# Antibody changes against a small CPxCG-related zinc finger protein

The target is the small CPxCG-related zinc finger protein from Halalkalicoccus.

Target sequence: MPTYALTPIEDLGIEIDRDDPEITILVGEPDMESFVEGGGDTTYVCGDCGATILKDVERGAIGNLGFECIGCGTVLYLPAHDD

Starting antibody Fv, numbered sequentially along each chain: VH: EVKLHQSGAELVNPGASVKISCKAPGYTFTNKNIEWVKQRPGHGLEWIGEIDLKNGKANYNEKFKDKATFTADTSSNTAYMQLSSLTSDDSAVYYCAKGSFHYWGQGTTVTVSS VL: DIELTQSPSSMYASLGERVTITCKASQDIMGILNWFQQKPGKSPKTLIYHTDKLMDGVPSRFSGSGSGQDYSLIISSLEFEDMGIYYCLQIFLFPRTFGGGTKLELK

Modelled complex:
Amino acid sequence: MPTYALTPIEDLGIEIDRDDPEITILVGEPDMESFVEGGGDTTYVCGDCGATILKDVERGAIGNLGFECIGCGTVLYLPAHDD
Amino acid sequence: EVKLHQSGAELVNPGASVKISCKAPGYTFTNKNIEWVKQRPGHGLEWIGEIDLKNGKANYNEKFKDKATFTADTSSNTAYMQLSSLTSDDSAVYYCAKGSFHYWGQGTTVTVSS
Amino acid sequence: DIELTQSPSSMYASLGERVTITCKASQDIMGILNWFQQKPGKSPKTLIYHTDKLMDGVPSRFSGSGSGQDYSLIISSLEFEDMGIYYCLQIFLFPRTFGGGTKLELK
Repeated sequence: MPTYALTPIEDLGIEIDRDDPEITILVGEPDMESFVEGGGDTTYVCGDCGATILKDVERGAIGNLGFECIGCGTVLYLPAHDD
Repeated sequence: EVKLHQSGAELVNPGASVKISCKAPGYTFTNKNIEWVKQRPGHGLEWIGEIDLKNGKANYNEKFKDKATFTADTSSNTAYMQLSSLTSDDSAVYYCAKGSFHYWGQGTTVTVSS
Repeated sequence: DIELTQSPSSMYASLGERVTITCKASQDIMGILNWFQQKPGKSPKTLIYHTDKLMDGVPSRFSGSGSGQDYSLIISSLEFEDMGIYYCLQIFLFPRTFGGGTKLELK
């Protein structure tokens, strides 16, 4: 059951244009445990704080999306492919 | 504004291949993916897949994995889609898009002679 | 694959009328849904991204709303230039999928 750490978007050299963002960033609700759960065996956690972002999802089904970490607020990036 | 420029219309024979280009002019986007979409009457719009212009990696809709091949020229910000073994079902308008579909190309009409 | 069902498939409306077009997803898509317009013989033009955010240059009479599986595009006061076909598009899961379109015609 693989677990992968998502990299903060700023550490990837990706700039966010809030006025016309090309990358969609999901922002979680308070007390949310993860953005998505189920459908596979792969878990993604925040690379800064370890909070669960996506739990037991199908690897490769979700990508080219940003996630604001529900634990620490760091904006994380999930690419379309495993690099 | 941002404009994606696609190659011109193609009239081709069944069984042939065609290669469509999509040029993103010199502006660097944070999302470097080029999306490819097929549109024809009665079938709506279909996502063919995407290619990352930075590293050349492609992600295909399973439906099109044996039909389309993506390549990219990172130095010219140009993506390519090759369609192989053409049939009349491949006659359509093909679009590229960028920035999570914020910006679209003008379309390339492919007509496969019957 | 996520199915997007647009309603209605076509409609007639008068200038100045409020128009609502809906898009229903077969599962939760977390608000990651775009709306685009296509006029005959033209390329698509994205109007709204991420449920309710307007692209630059899109008139304020366009708005979007929704969450989970249910999304709407609203034109508050229809203008002649708004005729065309409207599509929803989800970018949450691969493969990306499109609604069947809503053709908006002048009454």

All structures and binding outcomes here are computational predictions, and none has been measured.

## Trial 1: heavy p.Phe29Tyr

Q: Heavy Phe29 in CDR-H1 rests against target Glu22. Is the tyrosine variant predicted to bind more strongly or more weakly than the starting design?

A: Neither, it is about on par, so the start remains the parent sequence. Tyr29 finds no steady contact, and heavy His102 loses its hydrogen bond to the target Pro21 backbone. Neither contact appears essential.

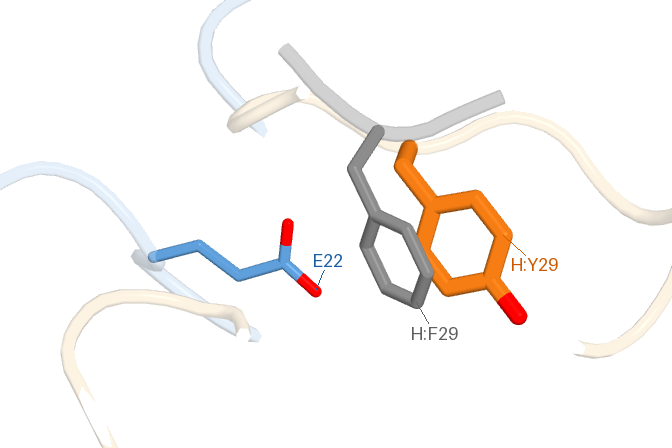
Heavy p.Phe29Tyr beside target Glu22, with the old side chain gray, the new one orange and the target blue. Throughout, dashed lines are the polar contacts of just the one model drawn; some don't hold up in repeat predictions, and the text doesn't count them.

## Trial 2: heavy p.Ile34Met

Q: Heavy Ile34 in CDR-H1 has no steady target contact. Does predicted binding rise with methionine there?

A: Yes, it rises, and the change is kept. Met34 also lacks a steady target partner, so contacts do not explain the gain. Its flexible side chain may help the loop settle.

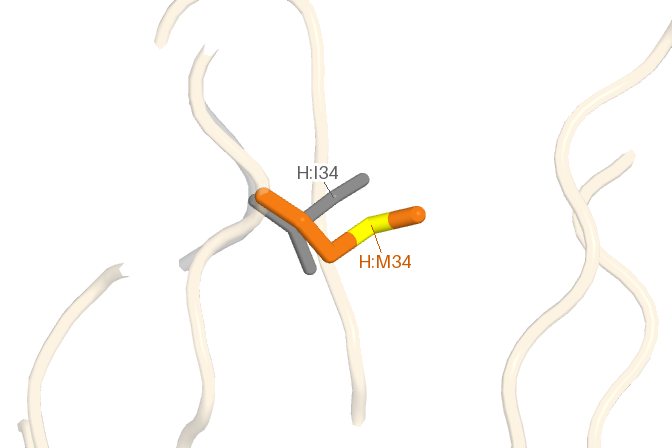
Heavy p.Ile34Met, with no target residue close enough to draw.

## Trial 3: heavy p.Phe29Tyr and light p.Ile32Leu

Q: Heavy Phe29 meets target Glu22, while light Ile32 in CDR-L1 lies against target Thr24, Leu26 and Leu65. With tyrosine and leucine respectively, would the modelled antibody hold on more firmly?

A: No, about as firmly as before, and neither change is kept. Both new residues retain those partners. Elsewhere, light His50 gains a hydrogen bond to target Thr24 while light Arg96 loses one to the target Gly63 backbone, perhaps an even trade.

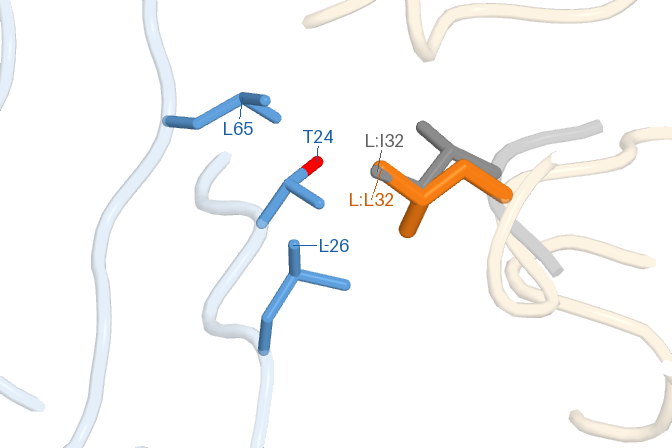
Light p.Ile32Leu with target Thr24, Leu26 and Leu65.

## Trial 4: heavy p.His102Asn

Q: Heavy His102 in CDR-H3 only grazes target Pro21. Is the asparagine variant a stronger or weaker predicted binder than the parent sequence?

A: Much stronger, and it is carried forward. Asn102 hydrogen-bonds to the target Pro21 backbone. Light His50 also gains a bond to target Thr24, and light Lys53 to the target Arg18 backbone. The smaller amide probably fits better, letting neighboring loops settle closer.

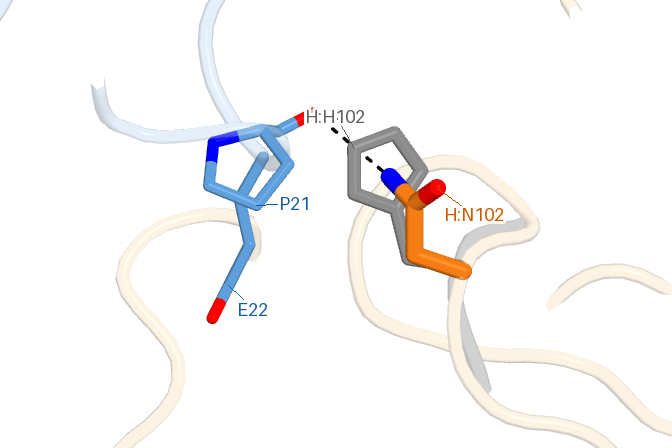
Heavy p.His102Asn with target Pro21 and Glu22.

## Trial 5: heavy p.Thr30Lys

Q: Heavy Thr30 in CDR-H1 hydrogen-bonds to target Asp20 and contacts target Glu22 and Ile23. Does lysine raise computed binding?

A: No, it stays flat, and threonine remains. Lys30 forms a salt bridge with target Asp20 and keeps the backbone-mediated bond to Glu22. The charge pair may simply replace a hydrogen bond of similar value.

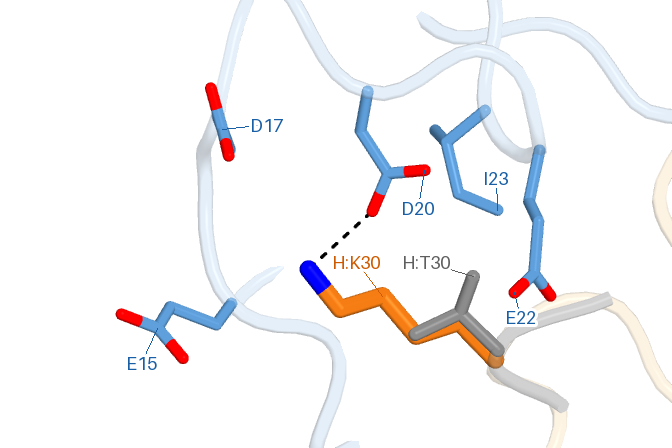
Heavy p.Thr30Lys with target Asp20, Glu22 and Ile23.

## Trial 6: light p.Ile32Gly

Q: Light Ile32 covers target Thr24, Leu26 and Leu65. Would glycine give a firmer predicted hold?

A: No, a far looser one, and the change is dropped. The complex cannot be modelled with confidence, so its contacts are unknown. Removing the side chain plausibly uncovers a hydrophobic patch and loosens the loop.

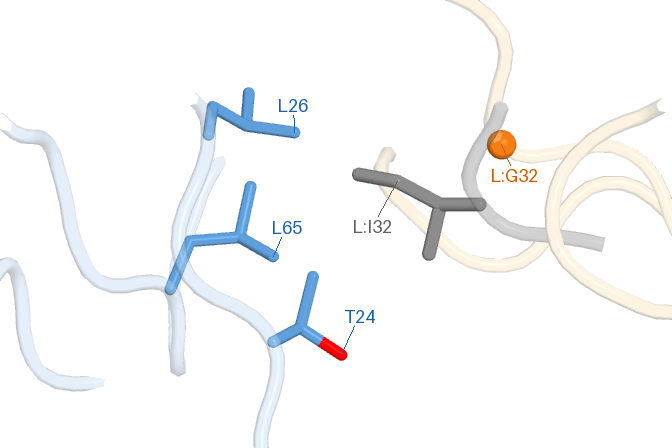
Light p.Ile32Gly with target Thr24, Leu26 and Leu65.

## Trial 7: heavy p.Ser100Arg

Q: Heavy Ser100 in CDR-H3 sits against target Glu22. Does arginine make a stronger or weaker predicted binder?

A: Weaker, so serine stays. Arg100 adds hydrogen bonds to target Thr24 and the Asn64 backbone, but light His50 loses all contact with target Thr24. The long side chain seems to crowd out its neighbor.

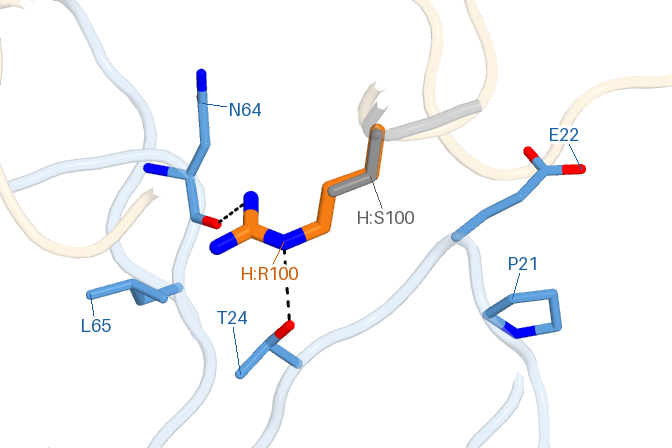
Heavy p.Ser100Arg with target Glu22, Thr24 and Asn64.

## Trial 8: light p.Phe94His

Q: Light Phe94 in CDR-L3 nestles against target Ala61, Ile62, Gly63 and Ala80, bonding backbone to backbone with Ala61. Does modelled binding rise with histidine?

A: No, it falls sharply, and phenylalanine stays. His94 keeps the target Ala61 contacts and bonds to the target Gly60 backbone, but loses the other packing. A smaller, more polar ring probably covers this nonpolar surface poorly.

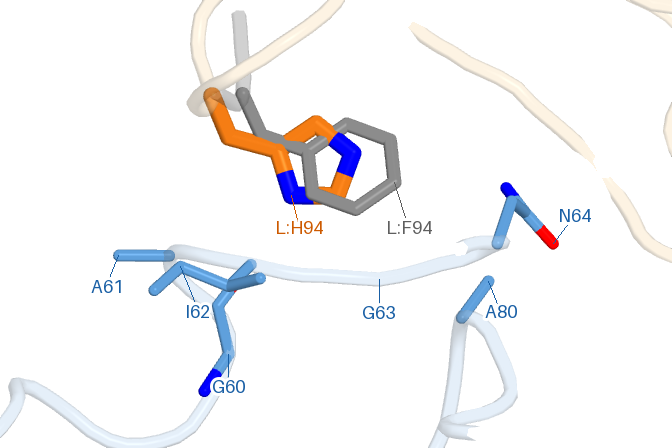
Light p.Phe94His with target Gly60 through Asn64 and Ala80.

## Trial 9: light p.Phe94Asn

Q: If asparagine replaces light Phe94 against target Ala61, Ile62, Gly63 and Ala80, is the antibody expected to hold on more firmly?

A: No, far less firmly, and the change is discarded. Like histidine, Asn94 bonds to the target Gly60 and Ala61 backbones but packs only against Ala61. Both results suggest that an extra hydrogen bond cannot replace the phenyl ring's broad contact.

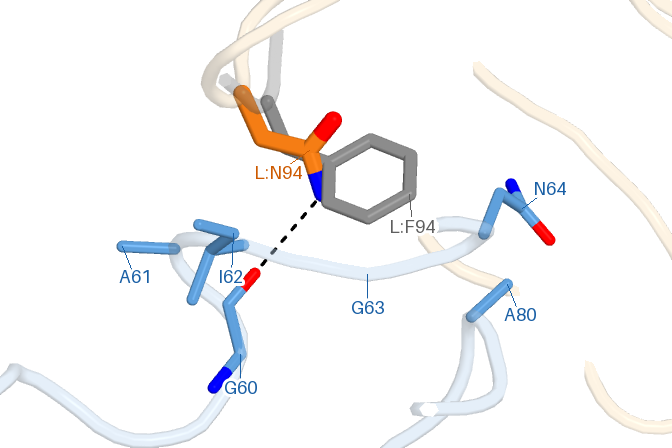
Light p.Phe94Asn with target Gly60 through Asn64 and Ala80.

## Trial 10: heavy p.Gly99Ser

Q: Heavy Gly99 in CDR-H3 just brushes target Pro21 and Glu22. Is predicted binding stronger or weaker with serine?

A: Much weaker, so glycine stays. Ser99 hydrogen-bonds to target Glu22, but heavy Phe29 and Ser100 stop packing against that residue, and heavy Thr30 loses its bond to target Asp20. Even a small side chain may disturb this close arrangement.

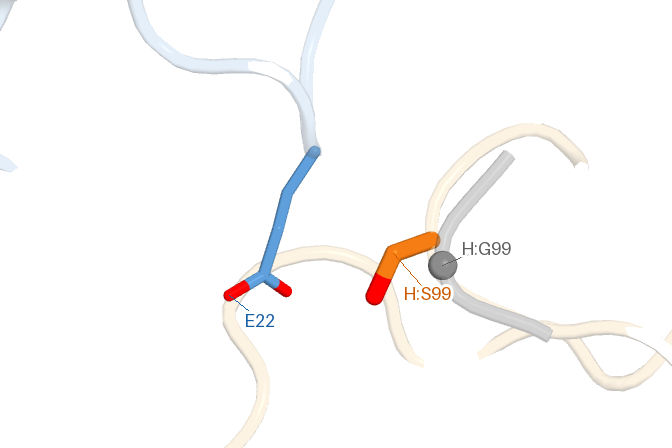
Heavy p.Gly99Ser with target Glu22.

## Trial 11: heavy p.Asn33Ser and heavy p.Tyr103Trp

Q: Heavy Asn33 in CDR-H1 skims target Asn64, and heavy Tyr103 in CDR-H3 leans on target Glu22. Does computed binding rise with serine and tryptophan respectively?

A: No, it stays level, and neither is kept. Ser33 hydrogen-bonds to target Asn64, and Trp103 extends its contact to target Pro21. Lost bonds elsewhere, including heavy Glu50 to target Asn64, may cancel these gains.

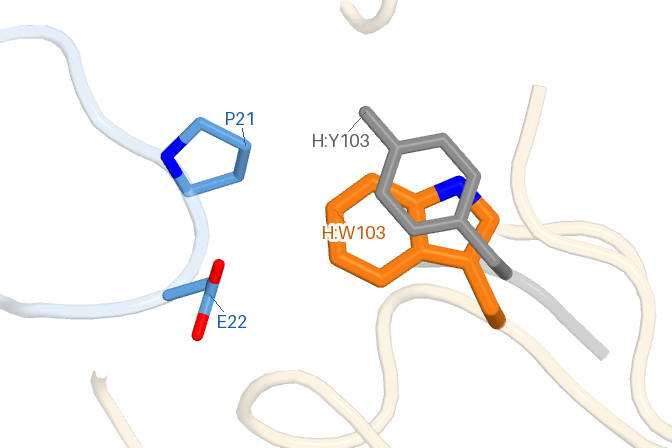
Heavy p.Tyr103Trp with target Pro21 and Glu22.

## Trial 12: light p.Tyr49Lys

Q: Light Tyr49, a framework residue, lies against target Pro21 and hydrogen-bonds to the target Asp19 backbone. Would lysine tighten the predicted grip?

A: No, it loosens it, so tyrosine stays. Lys49 touches target Pro21 and bonds to its backbone instead. Despite the acidic target residues nearby, a flexible cation probably suits proline less well than an aromatic face does.

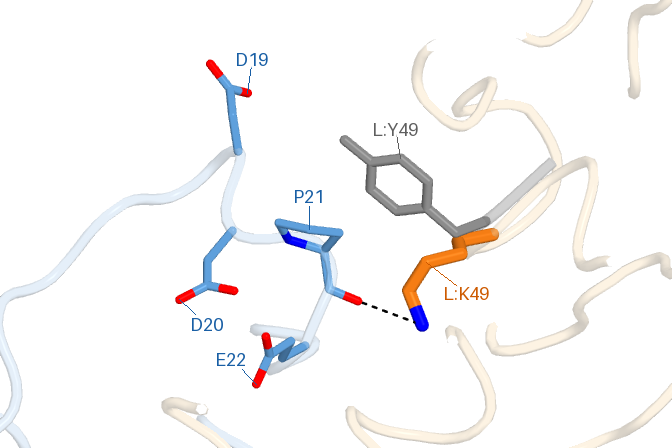
Light p.Tyr49Lys with target Asp19 through Glu22.

## Trial 13: light p.Tyr49Phe

Q: Phenylalanine removes the hydroxyl from light Tyr49, which contacts target Asp19 and Pro21. Is this variant predicted to be stronger or weaker?

A: Neither, it roughly matches the parent sequence and is not adopted. Phe49 rests against target Asp19 and Pro21 without the hydrogen bond, suggesting that the ring matters more than the hydroxyl.

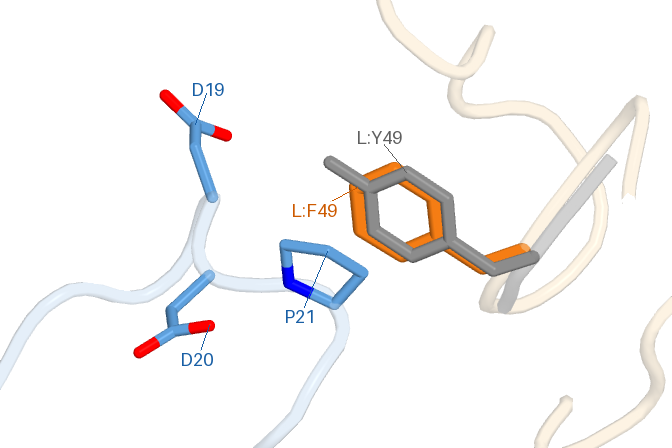
Light p.Tyr49Phe with target Asp19, Asp20 and Pro21.

## Trial 14: heavy p.Asn59Thr

Q: Heavy Asn59 in CDR-H2 touches target His81. Does threonine increase modelled binding?

A: No, it stays flat, and asparagine remains. Thr59 exchanges packing for a hydrogen bond to target His81, apparently of similar worth.

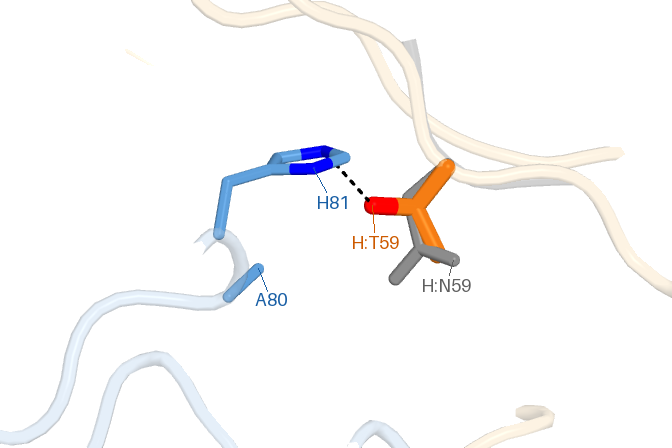
Heavy p.Asn59Thr with target Ala80 and His81.

## Trial 15: light p.Met30Leu

Q: Light Met30 in CDR-L1 makes glancing contact with target Leu26 and Phe35. Would the antibody be expected to hold on more firmly with leucine?

A: Yes, more firmly, and the change joins the parent sequence. Leu30 lightly touches the same pair plus target Val36, while light Leu93 gains contact with target Ala61. The less flexible, branched side chain may fit this hydrophobic patch better, though its contacts remain faint.

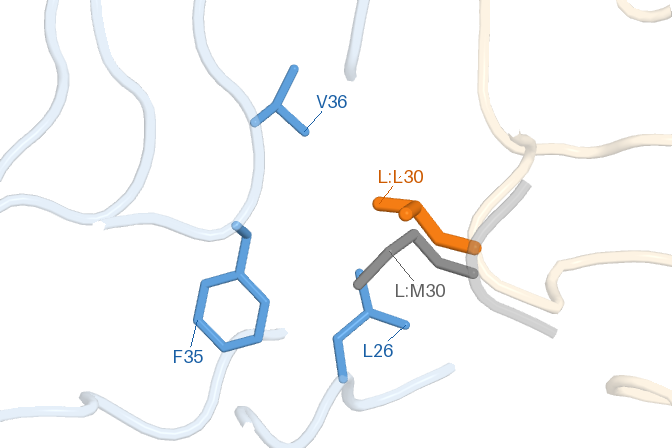
Light p.Met30Leu with target Leu26, Phe35 and Val36.

## Trial 16: light p.Leu30Tyr

Q: Light Leu30 now grazes target Leu26, Phe35 and Val36. Does tyrosine make predicted binding stronger or weaker?

A: Much weaker, so leucine stays. Tyr30 contacts only target Val36. Its rigid, polar-tipped ring probably fits poorly where methionine and leucine are accommodated.

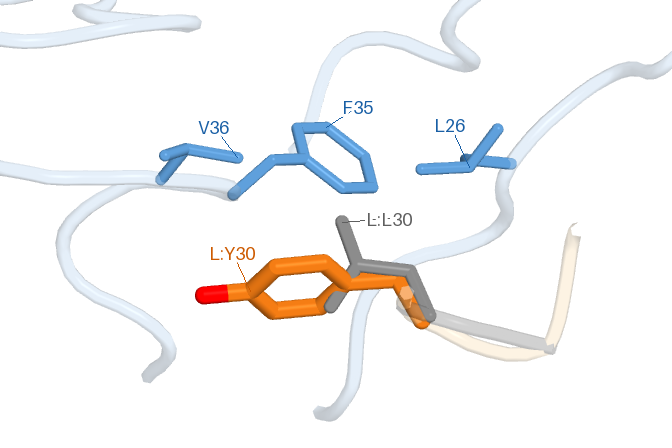
Light p.Leu30Tyr with target Leu26, Phe35 and Val36.

## Trial 17: heavy p.Ser100Asn

Q: Heavy Ser100 still rests against target Glu22. Does computed binding rise with asparagine?

A: No, it is essentially unchanged, and serine remains. Asn100 keeps the same contact. Compared with arginine, a compact neutral side chain seems easier to accommodate.

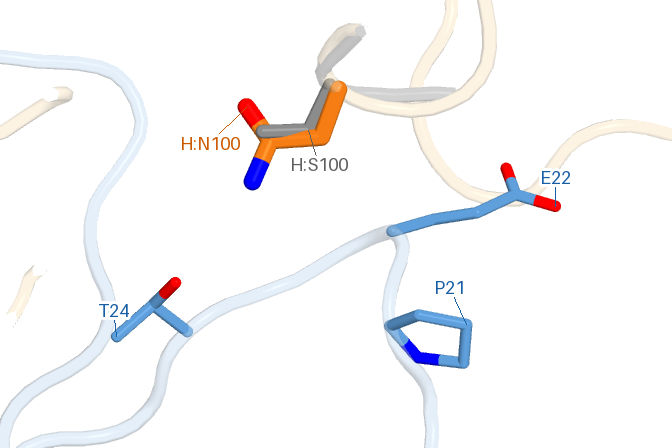
Heavy p.Ser100Asn with target Pro21, Glu22 and Thr24.

## Trial 18: light p.Ile32Val and light p.Leu93Tyr

Q: Light Ile32 contacts target Thr24, Leu26 and Leu65, and light Leu93 in CDR-L3 contacts target Ala61 and Ile62. Would valine and tyrosine respectively give a firmer predicted hold?

A: Yes, and both are kept. Val32 gives up only target Leu65, Tyr93 retains both partners, and light Leu30 now sits fully against target Leu26, Phe35 and Val36. The light loops may seat more closely, but neither change is tested alone, so neither can take the credit.

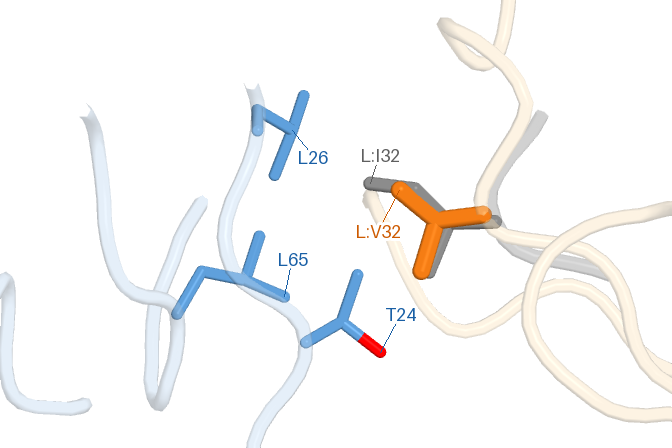
Light p.Ile32Val with target Thr24, Leu26 and Leu65.

## The resulting design

The best design carries heavy p.Ile34Met and p.His102Asn with light p.Met30Leu, p.Ile32Val and p.Leu93Tyr. It is predicted to bind far better than the start, with a confidently modelled interface.

Final sequence: VH: EVKLHQSGAELVNPGASVKISCKAPGYTFTNKNMEWVKQRPGHGLEWIGEIDLKNGKANYNEKFKDKATFTADTSSNTAYMQLSSLTSDDSAVYYCAKGSFNYWGQGTTVTVSS VL: DIELTQSPSSMYASLGERVTITCKASQDILGVLNWFQQKPGKSPKTLIYHTDKLMDGVPSRFSGSGSGQDYSLIISSLEFEDMGIYYCLQIFYFPRTFGGGTKLELK

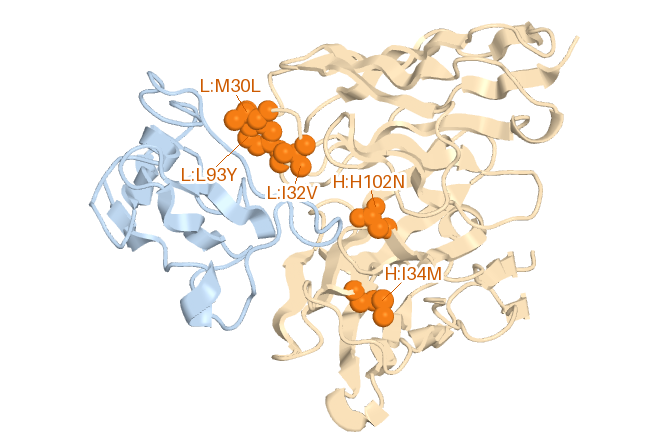
The final complex, with the target pale blue, the antibody pale orange and side chains that differ from the start as orange spheres.

## What this target wants from a binder

The predictions favor hydrophobic coverage by the light chain. Leucine at light 30 and a branched aliphatic residue at light 32 suit the patch around target Leu26. Light Phe94 covers target Ala61, Ile62, Gly63 and Ala80, supported by light Tyr93 and Phe92, the latter never varied. An aromatic ring at light 49 suits target Pro21.

Around target Pro21 and Glu22, the predictions favor compact heavy-chain residues: glycine at 99, serine or asparagine at 100, and asparagine at 102 to bond with the target backbone. Methionine is preferred at heavy 34, apparently for indirect reasons.

They disfavor tyrosine at light 30, glycine at light 32, lysine at light 49, polar replacements at light 94, serine at heavy 99 and arginine at heavy 100. Several of these add a hydrogen bond yet weaken predicted binding, which suggests that preserving close packing matters more here than adding polar contacts.